A phenylalanine set among glutamates is the most distinctive residue of the site examined here, a patch of strands and loops that also carries leucine and tyrosine side chains. It belongs to an elongation factor P C-terminal domain-containing protein from Mucorales, the target of a 75-residue helical minibinder. All structures and effects on binding were computed rather than measured.

Target sequence: MELQDILSSTKTNERFKSGDSLEILNLSDEAYQYLYTIDDQIHLLNLETFEEIEMPSSACEGGERSVSMLEDAMPIAVSFLTTPEKGRQPCTFKLPSNYSFTVQSVVERAGQAAKGTVYKTATLTNGSKLQVPEFVHEGDRIIVDIESMKYMKREL

Starting binder sequence: GPLDQFNFNDEFWDLLRQLERVVYEIRTDGDDGEEGRRRRERKRQEAADLLRGLFRIAKRQRDFDAIPLLIALAR

A model of the two together, with the target as the first chain:
């Protein structure tokens, strides 16, 4: 398990150990969709096979912040490891690098009127917060870089 | 059936009947050709949309135990 955890984070078919007893690890990505979360278990569904899997939130690439950005029907890439002993097993999952979100509310900053570039705090419908330009308003849809939590652009 | 233990409304049951029909059509489609594959893919997308609607209703009522049953029905 320890060595599988290390290799799963690298997303490679590289050999497990240099030169000793080699085990070829076969990693492949498959498309799932986010369903719901219960007790730190992320439930994902493959819509081609209708196979449901559970993965711990700790398996999310990007950590807790990325987990907080999960939304209904969001496409999720699940990396599987195949070994002769255990067969095909899910290892990690990844959100899209960017995605469209709805702004639920915004809060103006005290210095907004007085100084250069003006940013304000937006709260998304999923509860997450980020800085957005002044022209972003409640109800707008925006594209967000999920890894950095940075505003990218408004989606019209 | 097992979903009767939940208090779902007519909207839910209508979506479920549609899902059952779509799944049946996928399972009984024996055309191995390109037209058959495209048809089944369209129906899989339709089934996914129906499941999303069913999940939304179940989640709104906090009937999370219904979700695995819905998935099993679509499998």
């Amino acid at each position: 398990m320890e060595l599988q955890d290390i290799l799963s984070s690298t997303k490679t078919n590289e050999r497990f150990k240099s030169g000793d007893s080699l085990e070829i690890l076969n990693l492949s990505d498959e498309a799932y969709q986010y369903l719901y979360t219960i007790d730190d278990q992320i439930h994902l569904l493959n819509l081609e096979t209708f196979e449901e899997i559970e993965m711990p939130s700790s398996a999310c690439e990007g950590g807790e912040r990325s987990v907080s950005m999960l939304e209904d029907a969001m496409p999720i890439a699940v990396s599987f490891l195949t070994t002769p002993e255990k067969g095909r097993q899910p290892c990690t999952f990844k959100l899209p690098s960017n995605y469209s979100f709805t702004v639920q509310s915004v809060v103006e900053r005290a210095g907004q009127a007085a100084k250069g570039t003006v940013y304000k705090t937006a709260t998304l419908t999923n509860g997450s917060k980020l800085q957005v330009p002044e022209f972003v308003h409640e109800g707008d849809r925006i594209i967000v870089d999920i890894e950095s939590m940075k505003y990218m652009k408004r989606e019209l | 059936g097992p979903l009767d233990q939940f208090n779902f409304n007519d909207e839910f049951w209508d979506l479920l009947r549609q899902l059952e029909r779509v799944v049946y059509e996928i399972r009984t489609d024996g055309d191995d050709g390109e037209e058959g594959r495209r048809r089944r893919e369209r129906k899989r997308q339709e089934a996914a949309d129906l499941l999303r609607g069913l999940f939304r209703i179940a989640k709104r009522q906090r009937d999370f135990d219904a979700i695995p049953l819905l998935i099993a029905l679509a499998r």

Each step mutated the best design so far, termed the reference, and was judged against it.

## Step 1: R52W

R52W replaced an arginine in helix 2 of the starting binder, which could not be placed reliably on the target. The variant's predicted binding far outperformed that of the start, and it became the reference. W52 rested against target Q33, L35, D72 and A73, suggesting that the broad, rigid indole provided an anchor that the flexible arginine had not.

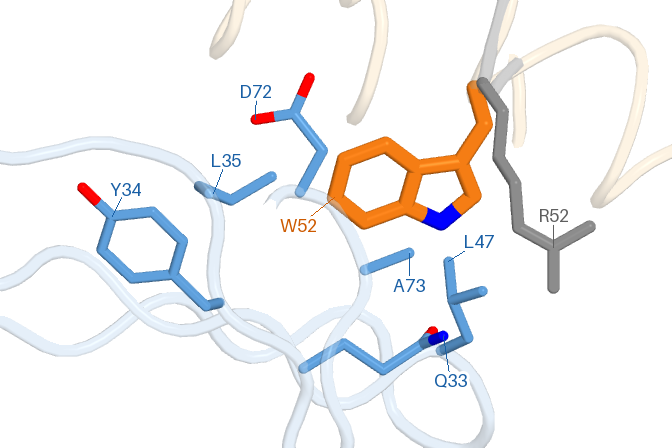
R52W near target Q33, L35, D72 and A73, with the old binder overlaid on the new pose (old side chain gray, new orange, target residues blue). Dashes in these pictures mark polar contacts in a single prediction; the description keeps to bonds found in a majority of the models.

## Step 2: W52V

W52V put valine in place of the tryptophan lying against target Q33, L35, D72 and A73. For binding, the mutation was predicted to be highly detrimental. V52 only grazed Q33 and A73, and binder I71 lost its packing against target F50. Hydrophobicity without reach was apparently insufficient.

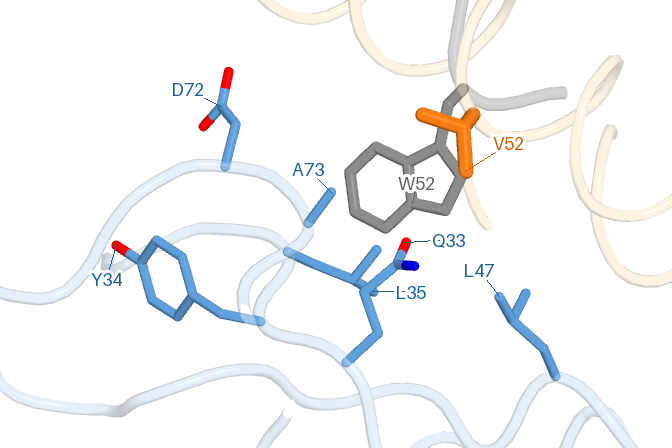
W52V beside target Q33, L35, D72 and A73.

## Step 3: I67V/I71M

In helix 3, I67V shortened a residue touching target Y36, while I71M altered one touching target L45, F50 and E52. Carrying both, the binder formed a weaker modelled interaction than the reference. V67 merely brushed target L35, Y36 and E52, and M71 kept L45 and F50 but lost E52. Looser packing at either position could have been responsible.

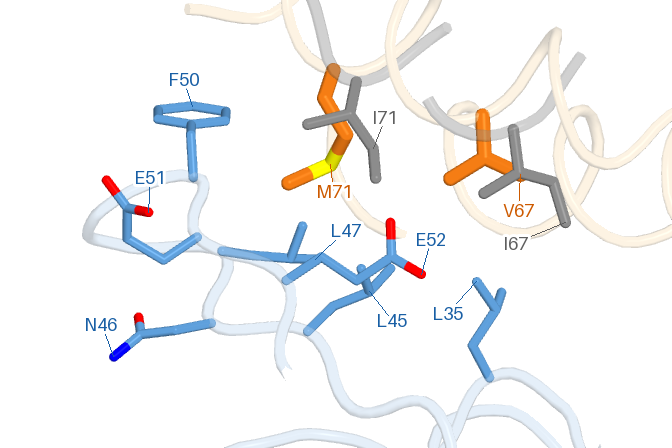
I67V/I71M with target L35, L45, F50 and E52.

## Step 4: R44W/W52R

R44W placed tryptophan at a helix 2 position with no stable target contact, and W52R removed it from beside target Q33, L35, D72 and A73. In predicted binding, the variant fell far short of the reference. No reliable binding mode remained, as with the R52-bearing start, so tryptophan at 44 evidently could not stand in for W52.

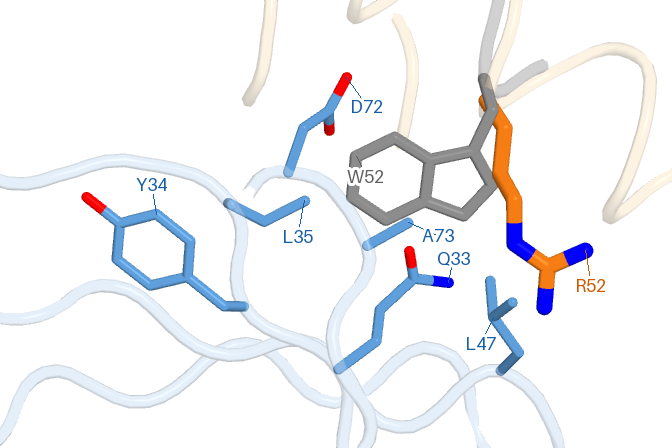
W52R with target Q33, L35, D72 and A73.

## Step 5: A48M/W52I

A48M enlarged a helix 2 residue that grazed target L47, while W52I replaced the indole contacting target Q33, L35, D72 and A73. The pair was computed to be very unfavorable for binding. M48 reached target L47 and F50, but I52 retained only A73. Loss of the ring probably outweighed anything the methionine added.

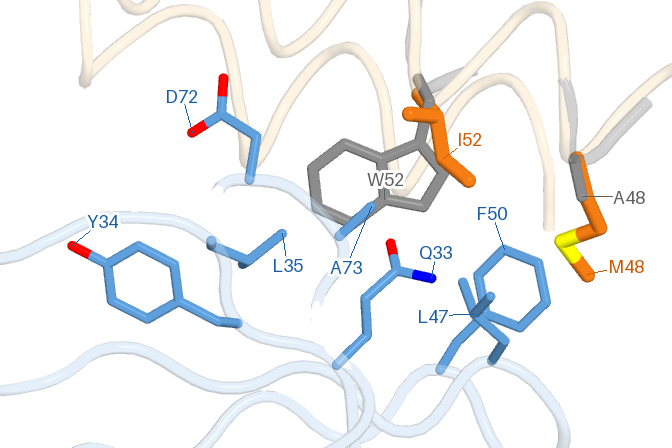
A48M/W52I among target Q33, L35, L47, F50 and A73.

## Step 6: L3F/A74V

L3F changed an N-terminal loop residue with no lasting target contact, and A74V a helix 3 residue lying against target F50. With these mutations, the expected interaction was weaker than that of the reference. F3 found no partner and V74 still met F50, so the contacts did not explain the decline.

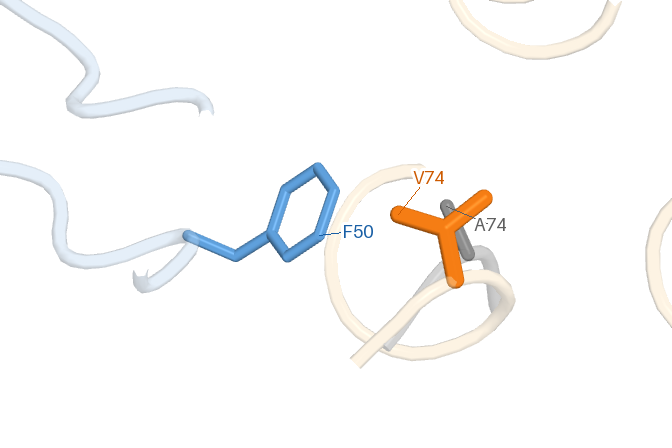
A74V next to target F50.

## Step 7: T28S/D63E

T28S in helix 1 and D63E in a loop altered residues that did not consistently touch the target. The variant's predicted binding roughly paralleled that of the reference, which was retained. Neither new residue engaged the target, consistent with conservative changes outside the contact surface.

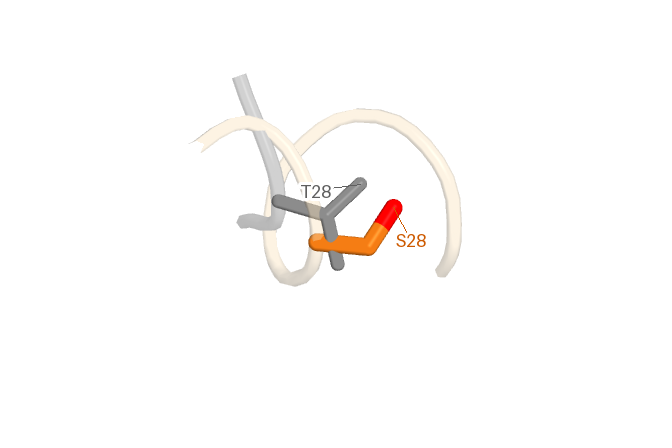
T28S, with no target residue near enough to be drawn.

## Step 8: L51E

L51E introduced a charge in helix 2, where leucine had lightly touched target L47. For modelled binding, it was severely detrimental. The binder no longer had a well-defined placement, plausibly because a carboxylate is costly to bury near L47 and may be repelled by the target's nearby glutamates.

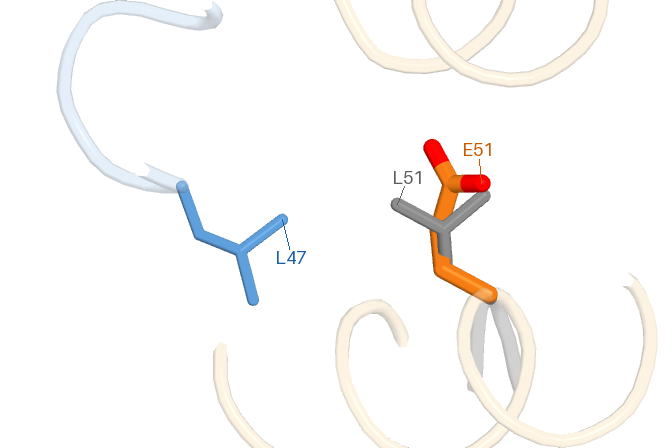
L51E beside target L47.

## Step 9: E41K/A74Y

E41K reversed a helix 2 charge that had no steady partner on the target, and A74Y enlarged the alanine facing target F50. The resulting interaction was predicted to be much weaker than that of the reference. K41 stayed unengaged and Y74 still contacted F50. The tyrosine may have been too bulky, but the contacts showed no clear cause and neither mutation was tested alone.

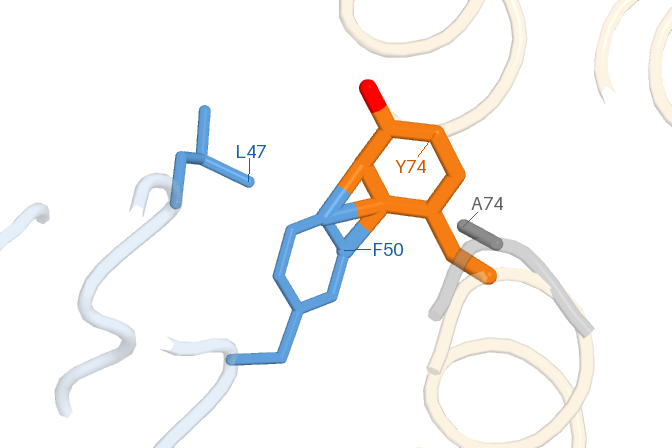
A74Y with target L47 and F50.

## Step 10: R56Q/F64S

R56Q removed a helix 2 arginine salt-bridged to target D72, and F64S a helix 3 ring resting on target Y36 and I38. The variant's computed binding greatly underperformed that of the reference. It could not be positioned with confidence, which might reflect loss of the charge pair, the aromatic packing or both.

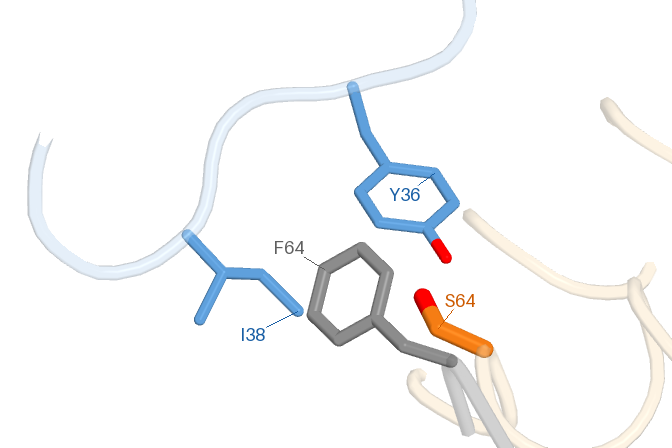
F64S with target Y36 and I38.

## Step 11: R56I

R56I changed only the arginine paired with target D72. For predicted binding, it was essentially neutral, and it was not carried forward. I56 made marginal contact with D72, while binder W52 gained a hydrogen bond to target Q33. The salt bridge thus seemed dispensable, making F64S the likelier cause of the loss in step 10.

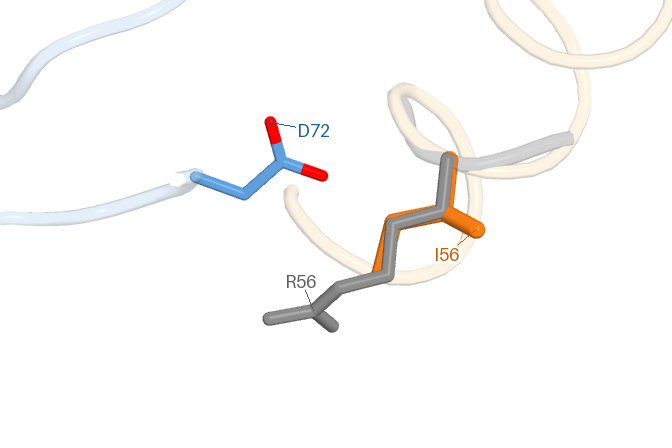
R56I near target D72.

## Step 12: F55V/F64V

Valines replaced F55 of helix 2, which contacted target L35 and L45, and F64, which contacted target Y36 and I38. Carrying F55V/F64V, the binder was predicted to interact more weakly than the reference. V55 only skimmed L35, and V64 kept I38 alone. Elsewhere, binder A48 settled against target L47, binder W52 traded packing on target Q33 for a hydrogen bond, and binder I71 lost target F50. The smaller side chains probably left the hydrophobic strands less well covered.

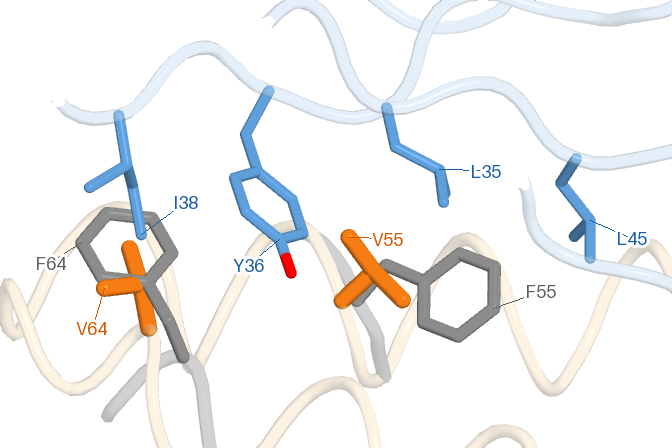
F55V/F64V with target L35, Y36, I38 and L45.

## Step 13: L3F/A48I

L3F, at the noncontacting loop position, was combined with A48I, at the alanine that grazed target L47. This variant outperformed the reference in predicted binding and replaced it. I48 packed against L47, and binder R44 gained a hydrogen bond to that residue's backbone, while F3 still had no stable contact. Better hydrophobic filling at 48 was the likely reason, although A48I was not isolated.

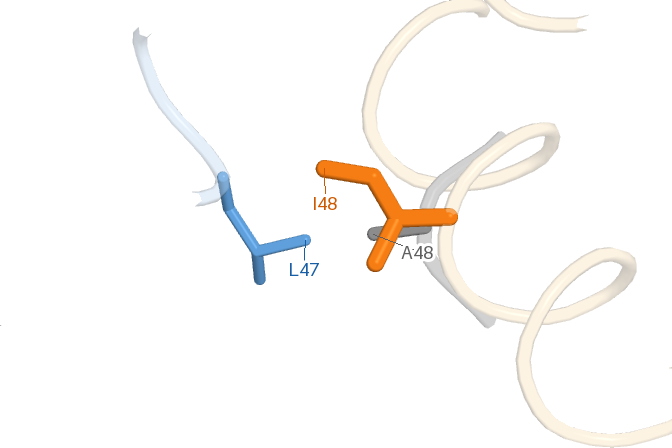
A48I beside target L47.

## Step 14: G1S/A74V

G1S altered the N-terminal residue, which had no persistent target contact, and A74V an alanine that now scarcely reached target F50. The pair was predicted to benefit binding, and the variant became the reference. V74 packed against F50, whereas S1 remained unengaged. In step 6, alanine had already been in full contact with F50, so valine may help only when there is a gap to fill. The accompanying mutations also differed, leaving this reading tentative.

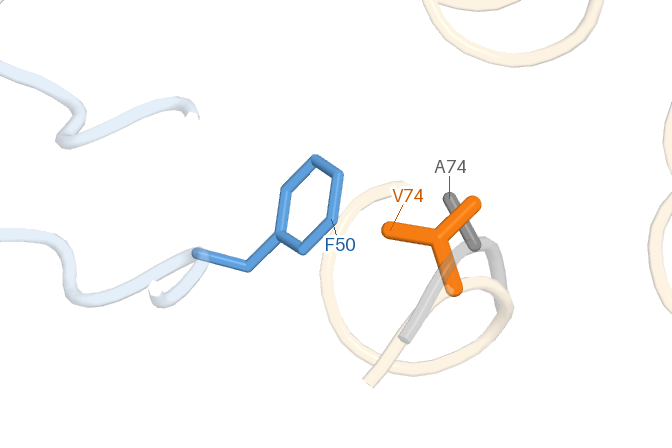
A74V with target F50.

## Step 15: K59L/I67L

K59L replaced a helix 2 lysine that hydrogen-bonded to the backbone of target L35, lay against Y36 and formed a salt bridge with D72. I67L reshaped another neighbor of target Y36. With both, the modelled interaction was far weaker than that of the reference. The leucines contacted Y36, but the lysine's polar bonds were gone and binder I71 lost target E52. A salt bridge gained between binder R56 and D72 apparently could not compensate.

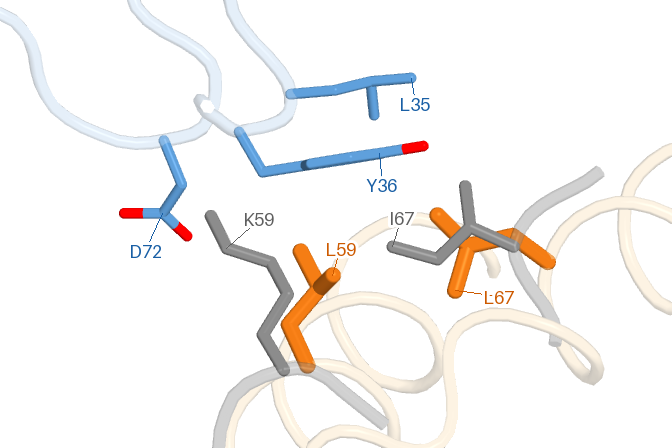
K59L/I67L with target L35, Y36 and D72.

## Step 16: K59L/F64W

K59L again removed the lysine engaging target L35, Y36 and D72, while F64W enlarged the ring on target Y36 and I38. The variant's predicted binding underperformed that of the reference. W64 kept both partners, L59 held only Y36, and binder R56 again paired with D72. The shared mutation implicated the lysine's polar bonds, and the milder decline could mean that F64W helped or that I67L had added harm in step 15.

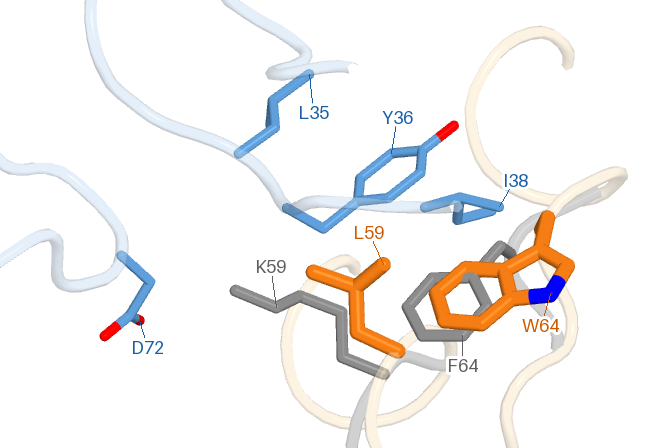
K59L/F64W with target L35, Y36, I38 and D72.

## The final design and its interface

The best design was that of step 14, carrying G1S/L3F/A48I/R52W/A74V. It had a confidently modelled interface and far better predicted binding than the start.

Final binder sequence: SPFDQFNFNDEFWDLLRQLERVVYEIRTDGDDGEEGRRRRERKRQEAIDLLWGLFRIAKRQRDFDAIPLLIALVR

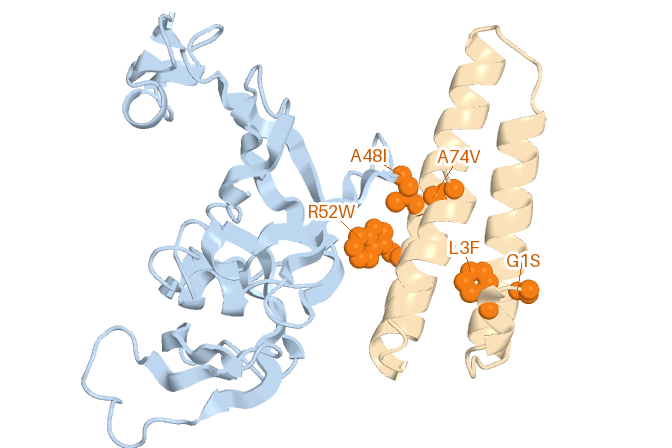
The final complex, with the target pale blue, the binder pale orange and side chains differing from the start as orange spheres.

The predictions favored a hydrophobic face on helices 2 and 3, anchored by tryptophan at binder position 52 against target L35, D72 and A73. Aromatic side chains appeared to suit position 55, over target L35 and L45, and position 64, which joined binder I67 on target Y36. Target F50 was surrounded by the aliphatic binder residues I48, L51, I71 and V74, although the value of V74 seemed to depend on context.

Among polar residues, the predictions supported lysine at 59, which reached both target D72 and the L35 backbone, whereas binder R56 could give way to isoleucine. Binder R44 added hydrogen bonds to the target backbone at L47 and E48, as did binder R75 at F50, though neither was tested alone. The predictions disfavored arginine or smaller aliphatic residues at 52 and glutamate at 51. On the less certain evidence of paired mutations, they also argued against shrinking 55 or 64, replacing the isoleucines at 67 and 71, and placing leucine at 59 or tyrosine at 74.